# Redesigning a minibinder for an Actinidia C2 domain-containing protein

Our target was a C2 domain-containing protein from Actinidia, possibly just one domain of it.

Target sequence: MFPYSLSSLQKGKMKMDEDDDELILHVAIRFAEGIDKDNMGADADQRTYQVFGWGRPDMEFHTQVVNGKPDPIWMMTFHMWMRDPWMWTHLHLEVVRTGSKSDPGSSSGTVLVGRAQIPLPREIGIAIGGKYNLVRHVKPISVVGCICVAMEITKKE

Starting binder: MAFKPFTREELEQAMKFLAKQLKSHLERAEEQFEKGLISEEELERKKERIMKNYKPQFKELKSMLKEIDEQ

Computed backbone of the complex, before any changes:
Amino acid sequence: MFPYSLSSLQKGKMKMDEDDDELILHVAIRFAEGIDKDNMGADADQRTYQVFGWGRPDMEFHTQVVNGKPDPIWMMTFHMWMRDPWMWTHLHLEVVRTGSKSDPGSSSGTVLVGRAQIPLPREIGIAIGGKYNLVRHVKPISVVGCICVAMEITKKE
Amino acid sequence: MAFKPFTREELEQAMKFLAKQLKSHLERAEEQFEKGLISEEELERKKERIMKNYKPQFKELKSMLKEIDEQ
Repeated sequence: MFPYSLSSLQKGKMKMDEDDDELILHVAIRFAEGIDKDNMGADADQRTYQVFGWGRPDMEFHTQVVNGKPDPIWMMTFHMWMRDPWMWTHLHLEVVRTGSKSDPGSSSGTVLVGRAQIPLPREIGIAIGGKYNLVRHVKPISVVGCICVAMEITKKE
Repeated sequence: MAFKPFTREELEQAMKFLAKQLKSHLERAEEQFEKGLISEEELERKKERIMKNYKPQFKELKSMLKEIDEQ
């Protein structure tokens, strides 16, 4: 577990239910670049991609499935109530390839393309974002592209 | 809600990239037909699938742009 300061989230020193109900993590999944380039065959431009993400393991979100290798575009937003905010340290993302190896995709499978772990914003109301490397943990461990993401934590109104 | 994760410029750039991708896929499908790799029926099915894949993304981006214009 990474030591992560949530100082702006903790300044109130409140142990009331308001803290549990007041924080929302906003995530924008914009696009990926340079993924899946070592490819695949005649139908490579039919490959589809999806992002799975979570801040705590029991609260997963996912994007729609899109084409667009090697630079798929999602431009999707997600809003998550940060129950037990002390459990939220990083946004974890997995980019997967879905789709078949040929038309009509008779033998399809989900394949992990890469992962990113992005520390959450340290302050309420301060957006962070940019491009983050996607990594595959097979030997050798390699950077396999990047994903463009933004995040902000706000209070519930 | 006041949270705006995308600027107008970012949404417009995404629309541009999406259009480029769509054009590229359609052009590739046409080339396959002209080379005799697929039939006219297969070309029509492929174009239909390509359009179906991209239509929701364009709709969502346009919706977000409309929201920015309204605020």

Nothing here was measured at the bench: every structure and every change in binding was a model's prediction.

## Round 1: M1H and E12K

We began with M1H and E12K, which together outperformed the starting design in silico. Neither original residue had a steady partner on the target. At the binder's tip, H1 now grazed target T154, while K12 in the first helix stayed out of contact. Binder P5 also settled against target A28. These small shifts did not clearly explain the gain, but this design became the template, the running best on which the next replacements were made.

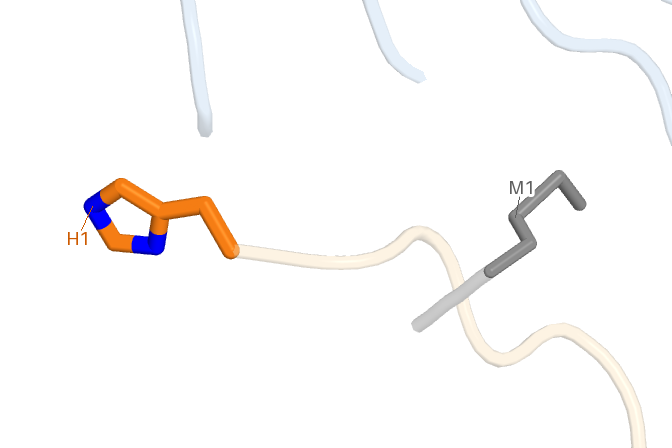
M1H, with the old binder laid onto the new pose and no target residue near enough to draw; close-ups show old side chains in gray, new ones in orange and target residues in blue. These views use one predicted model apiece and draw its polar contacts as dashes; the description keeps to bonds found in a majority of the models.

## Round 2: F6R

F6R was predicted to diminish binding sharply. From the binder's opening loop, F6 had nestled among target A28, R30, M75 and T77. With arginine there, the model could not place the binder reliably. Presumably a patch that suited a flat, nonpolar ring was a poor home for a positive charge, especially beside target R30.

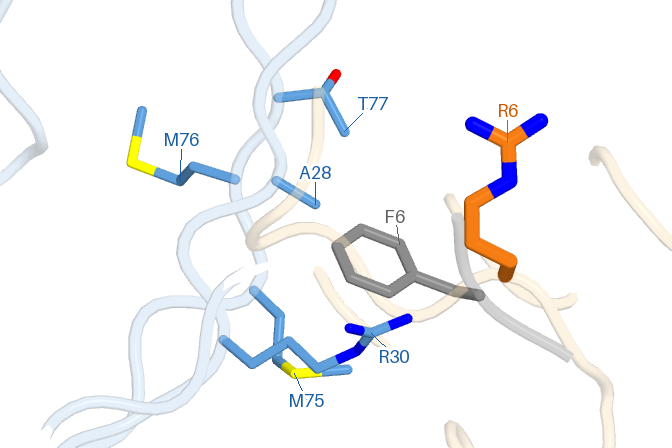
F6R laid onto the earlier pose, with target A28, R30, M75, M76 and T77.

## Round 3: E10I and Q21E

Next came E10I with Q21E, and the pair underperformed the template by a wide margin in silico. In the first helix, E10 had formed a salt bridge with target R30, and Q21 had hydrogen-bonded to the backbone of target G68 and D71. No trustworthy complex emerged. Isoleucine cannot pair with a charge, and glutamate lacks glutamine's hydrogen-bond donor, so either replacement could have been responsible.

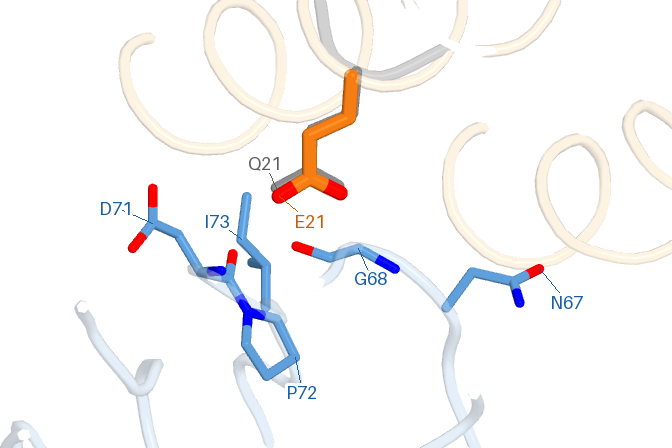
Q21E laid onto the earlier pose, with target N67, G68, D71, P72 and I73.

## Round 4: F17R

With F17R, the binder was more likely to bind, by the model. This first-helix phenylalanine had leaned on target I73. Arginine kept that contact, reached target F31 and formed a salt bridge with target E33. Its long stem and charged tip plausibly suited a spot where nonpolar and acidic residues meet. Although binder P5 lost target A28, and binder Q21 its hydrogen bond to target G68, this became the template.

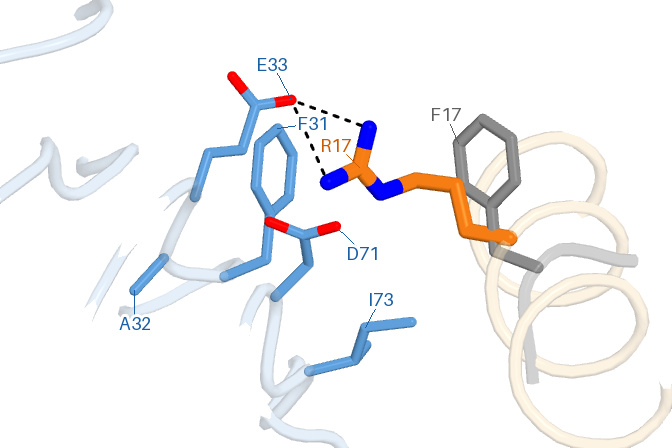
F17R beside target F31, A32, E33, D71 and I73.

## Round 5: A14K and N53R

Combining A14K and N53R made binding far less likely, by the model, which found no dependable arrangement for the complex. Little A14 had rested against target M75, and N53, in the second helix, against target N67. Long, charged side chains may have crowded these close contacts, though their separate effects remained unknown.

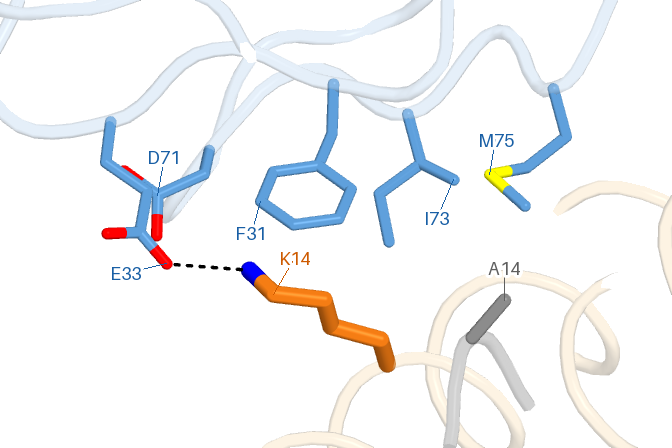
A14K with target F31, E33, D71, I73 and M75.

## Round 6: R17K and K46R

R17K plus K46R left predicted binding about the same, so the template stayed. K17 still met target I73, but lacked the arginine's contacts with target F31 and E33. In the second helix, K46 had hydrogen-bonded to the backbone of target A42, whereas R46 found no lasting partner. Perhaps the lost contacts had contributed little.

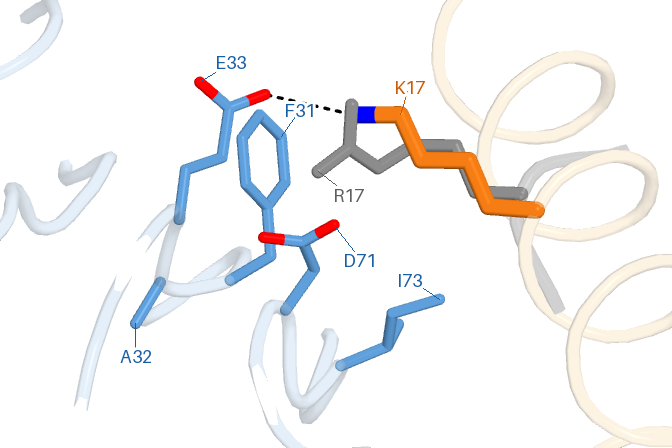
R17K near target F31, A32, E33, D71 and I73.

## Round 7: H25L and K46R

K46R returned, this time with H25L, and the combination was predicted to boost binding. In the first helix, H25 had lain against target D45; leucine touched both D45 and N67 of the target. R46 gave up the lysine's bond to target A42 and just brushed target Q46, while binder R17 lost its salt bridge to target E33. Leucine may have fitted better between the target's loops, but it was never tested alone. Both replacements entered the template.

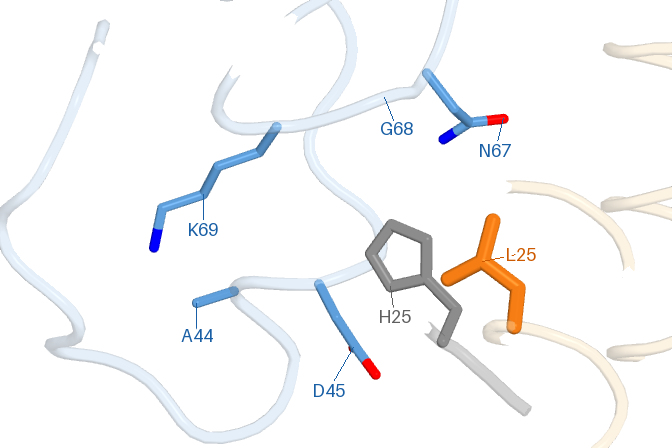
H25L among target A44, D45, N67, G68 and K69.

## Round 8: E10N and R17Y

In silico, E10N with R17Y greatly underperformed the template. N10 still touched target R30, with a hydrogen bond in place of the salt bridge. Y17 retained target F31 and I73 and added a hydrogen bond to target E33. Locally that looked reasonable, but on the second helix, binder N53 lost target N67 and binder Q57 lost target V66. One reading is that the replacements tilted the whole binder.

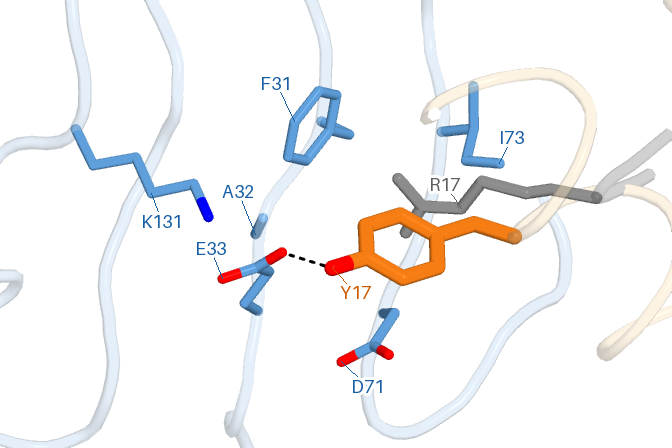
R17Y with target F31, A32, E33, D71, I73 and K131.

## Round 9: F6H and A14G

For F6H and A14G, the model predicted greatly diminished binding. H6 touched target M75 and hydrogen-bonded to its backbone, but abandoned target A28, R30 and T77. G14 lost alanine's contact with target M75 and only skimmed target I73. Contacts gained elsewhere, including binder R17's salt bridge to target E33, did not compensate. Both replacements reduced nonpolar surface, and glycine may also have loosened the helix.

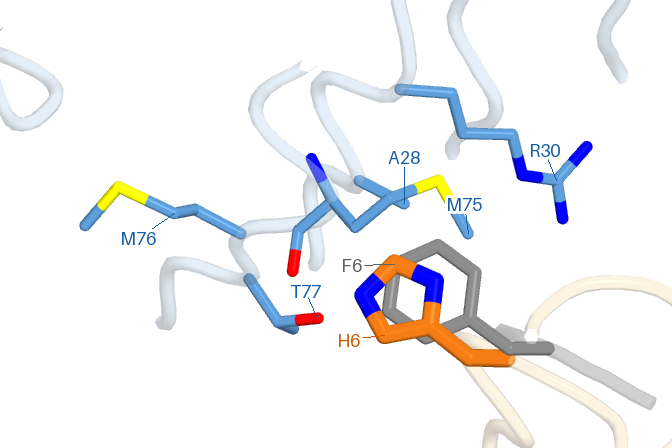
F6H beside target A28, R30, M75, M76 and T77.

## Round 10: E10D

E10D, on its own, outperformed the template in silico and was carried forward. Aspartate, shorter by one carbon, kept the salt bridge with target R30. Meanwhile binder F3 gained target V27, and binder Q21 recovered its hydrogen bond to the backbone of target G68. The shorter side chain may have let the binder sit more snugly.

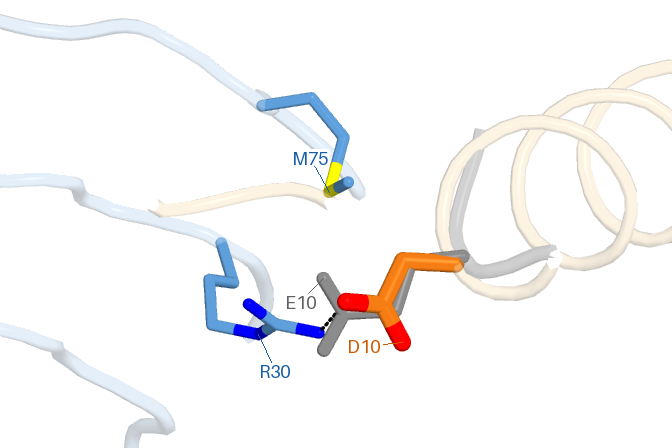
E10D with target R30 and M75.

## Round 11: D10L and Q21N

A design carrying D10L and Q21N was much less likely to bind, by the model. L10 exchanged the salt bridge for packing against target R30 and M75. N21 held the backbone of target D71 but no longer reached target G68. Binder R17 gained salt bridges to target E33 and D71, yet target N67 lost its contact with binder L25 and its hydrogen bond with binder N53. A looser hold on that target loop was a plausible cause.

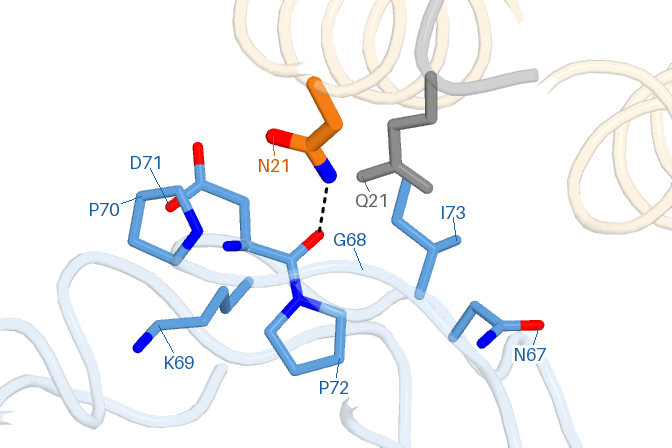
Q21N beside the target stretch from N67 to I73.

## Round 12: D10L and R49K

Paired instead with R49K, D10L performed about level with the template in silico, and neither was kept. Leucine again lay against target R30 and M75, while K49, in the second helix, lost the arginine's hydrogen bond to target Q46. So the salt bridge at position 10 seemed replaceable by packing. That turned suspicion toward Q21N in the previous round, without isolating it.

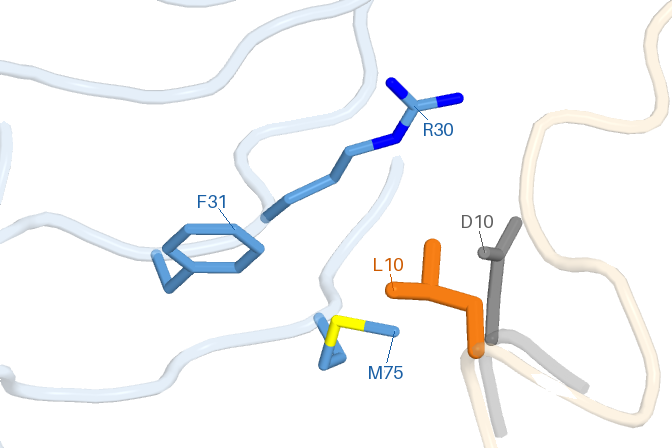
D10L with target R30, F31 and M75.

## Round 13: M64Q

The prediction for M64Q was diminished binding. This second-helix methionine had made only glancing contact with target M75, and glutamine formed a hydrogen bond to that residue's backbone. Binder H1 and F6 gained some packing, but binder Q21 and Q57 lost their bonds to the backbone of target G68 and I73, respectively. The new bond apparently came at the expense of more useful ones.

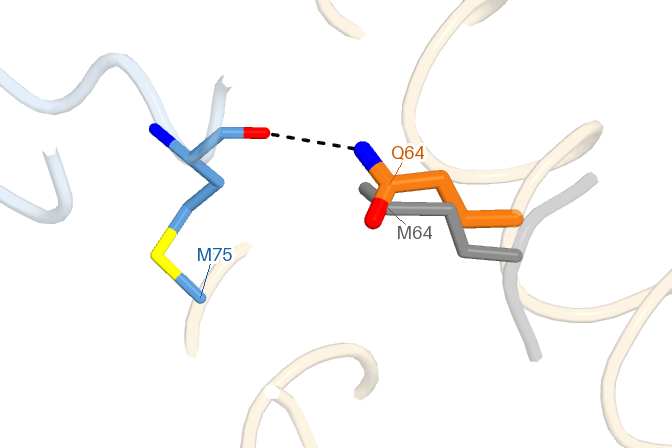
M64Q next to target M75.

## Round 14: R49K

Tested alone, R49K left the binder about as likely to bind, by the model, and the template stood. The hydrogen bond to target Q46 disappeared again, suggesting that it mattered little. This also supported reading D10L as roughly neutral in round 12.

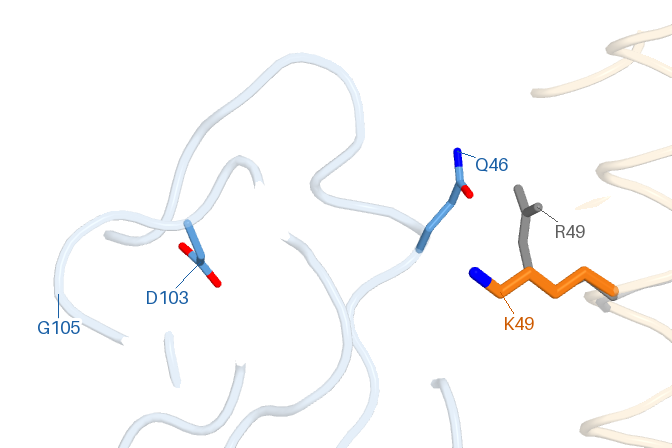
R49K with target Q46, D103 and G105.

## Round 15: F3S and L11M

F3S together with L11M underperformed heavily in silico. In the opening loop, F3 had spread across target H26, V27, A28, M151 and E152, whereas L11 in the first helix had scarcely reached target M75. The variant had no convincing docked position. Losing the aromatic ring seemed the likelier cause, although the two replacements were not separated.

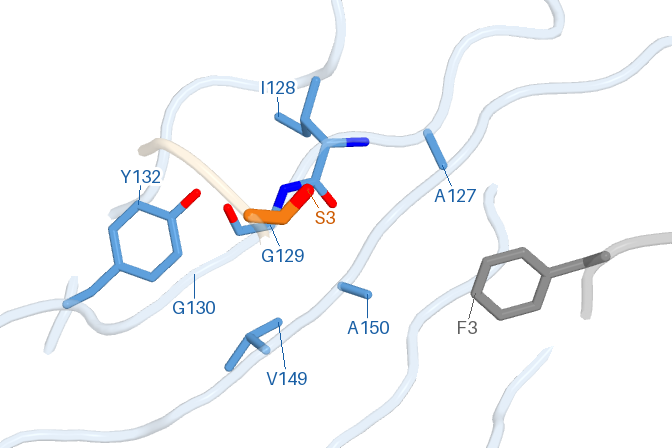
F3S laid onto the earlier pose, with target A127 to G130, Y132, V149 and A150.

## Round 16: L37K

L37K made no appreciable difference to predicted binding and was not adopted. In the loop joining the binder's helices, neither leucine nor lysine held on to the target. Binder R28 lost its salt bridge with target D45, at no evident cost.

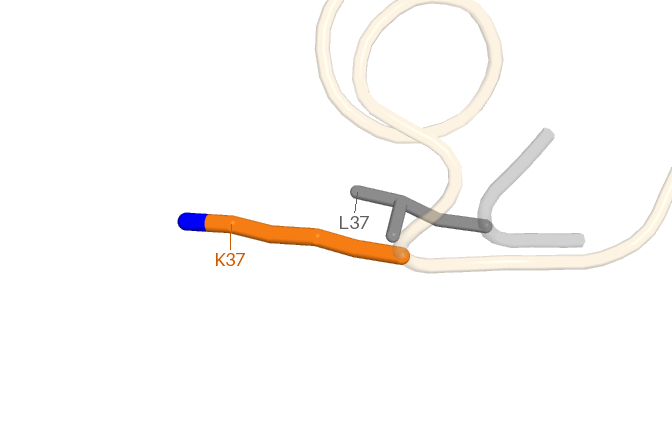
L37K, with no target residue close enough to draw.

## The resulting design

The best design overall came from round 10. It carried M1H, E10D, E12K, F17R, H25L and K46R, and it far outperformed the starting binder in silico, with a confidently modelled interface.

Final binder: HAFKPFTREDLKQAMKRLAKQLKSLLERAEEQFEKGLISEEELERRKERIMKNYKPQFKELKSMLKEIDEQ

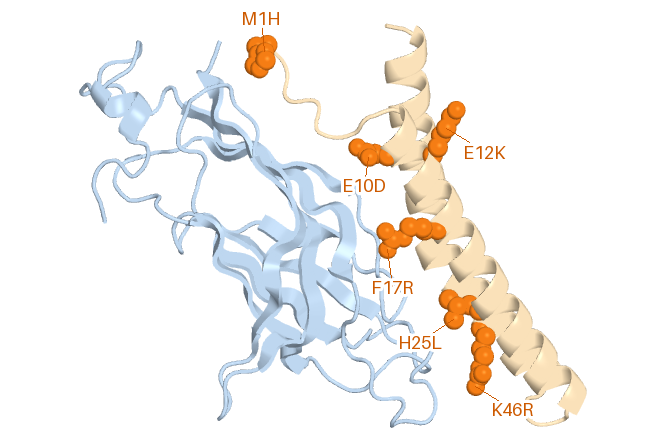
The whole final complex, with the target in pale blue, the binder in pale orange and side chains that differ from the start as orange spheres.

So what did this target want? Along its strands, the predictions favored phenylalanines at binder positions 3 and 6, with small A14 and nonpolar L61 against target M75. Facing target R30, aspartate at position 10 did better than glutamate, though leucine appeared to serve about as well. Position 17 favored arginine over phenylalanine beside target F31 and I73, with lysine tolerated in one pairing.

Along the target's loops, the favored design used glutamine at position 21 to reach the backbone of target G68 and D71, and L25, introduced with R46, against target D45 and N67. Binder N53 and Y54 also met target N67, and binder Q57 bonded to the backbone of target I73. Positions 37 and 49 tolerated lysine.

The predictions argued against arginine at 6 and glutamine at 64. From paired replacements only, they also cautioned against shrinking F3, exchanging A14 for glycine or lysine, and shortening or charging Q21. Above all, they favored preserving the aromatic packing and the hold on the target's loops, since extra polar contacts repeatedly failed to make up for losses there.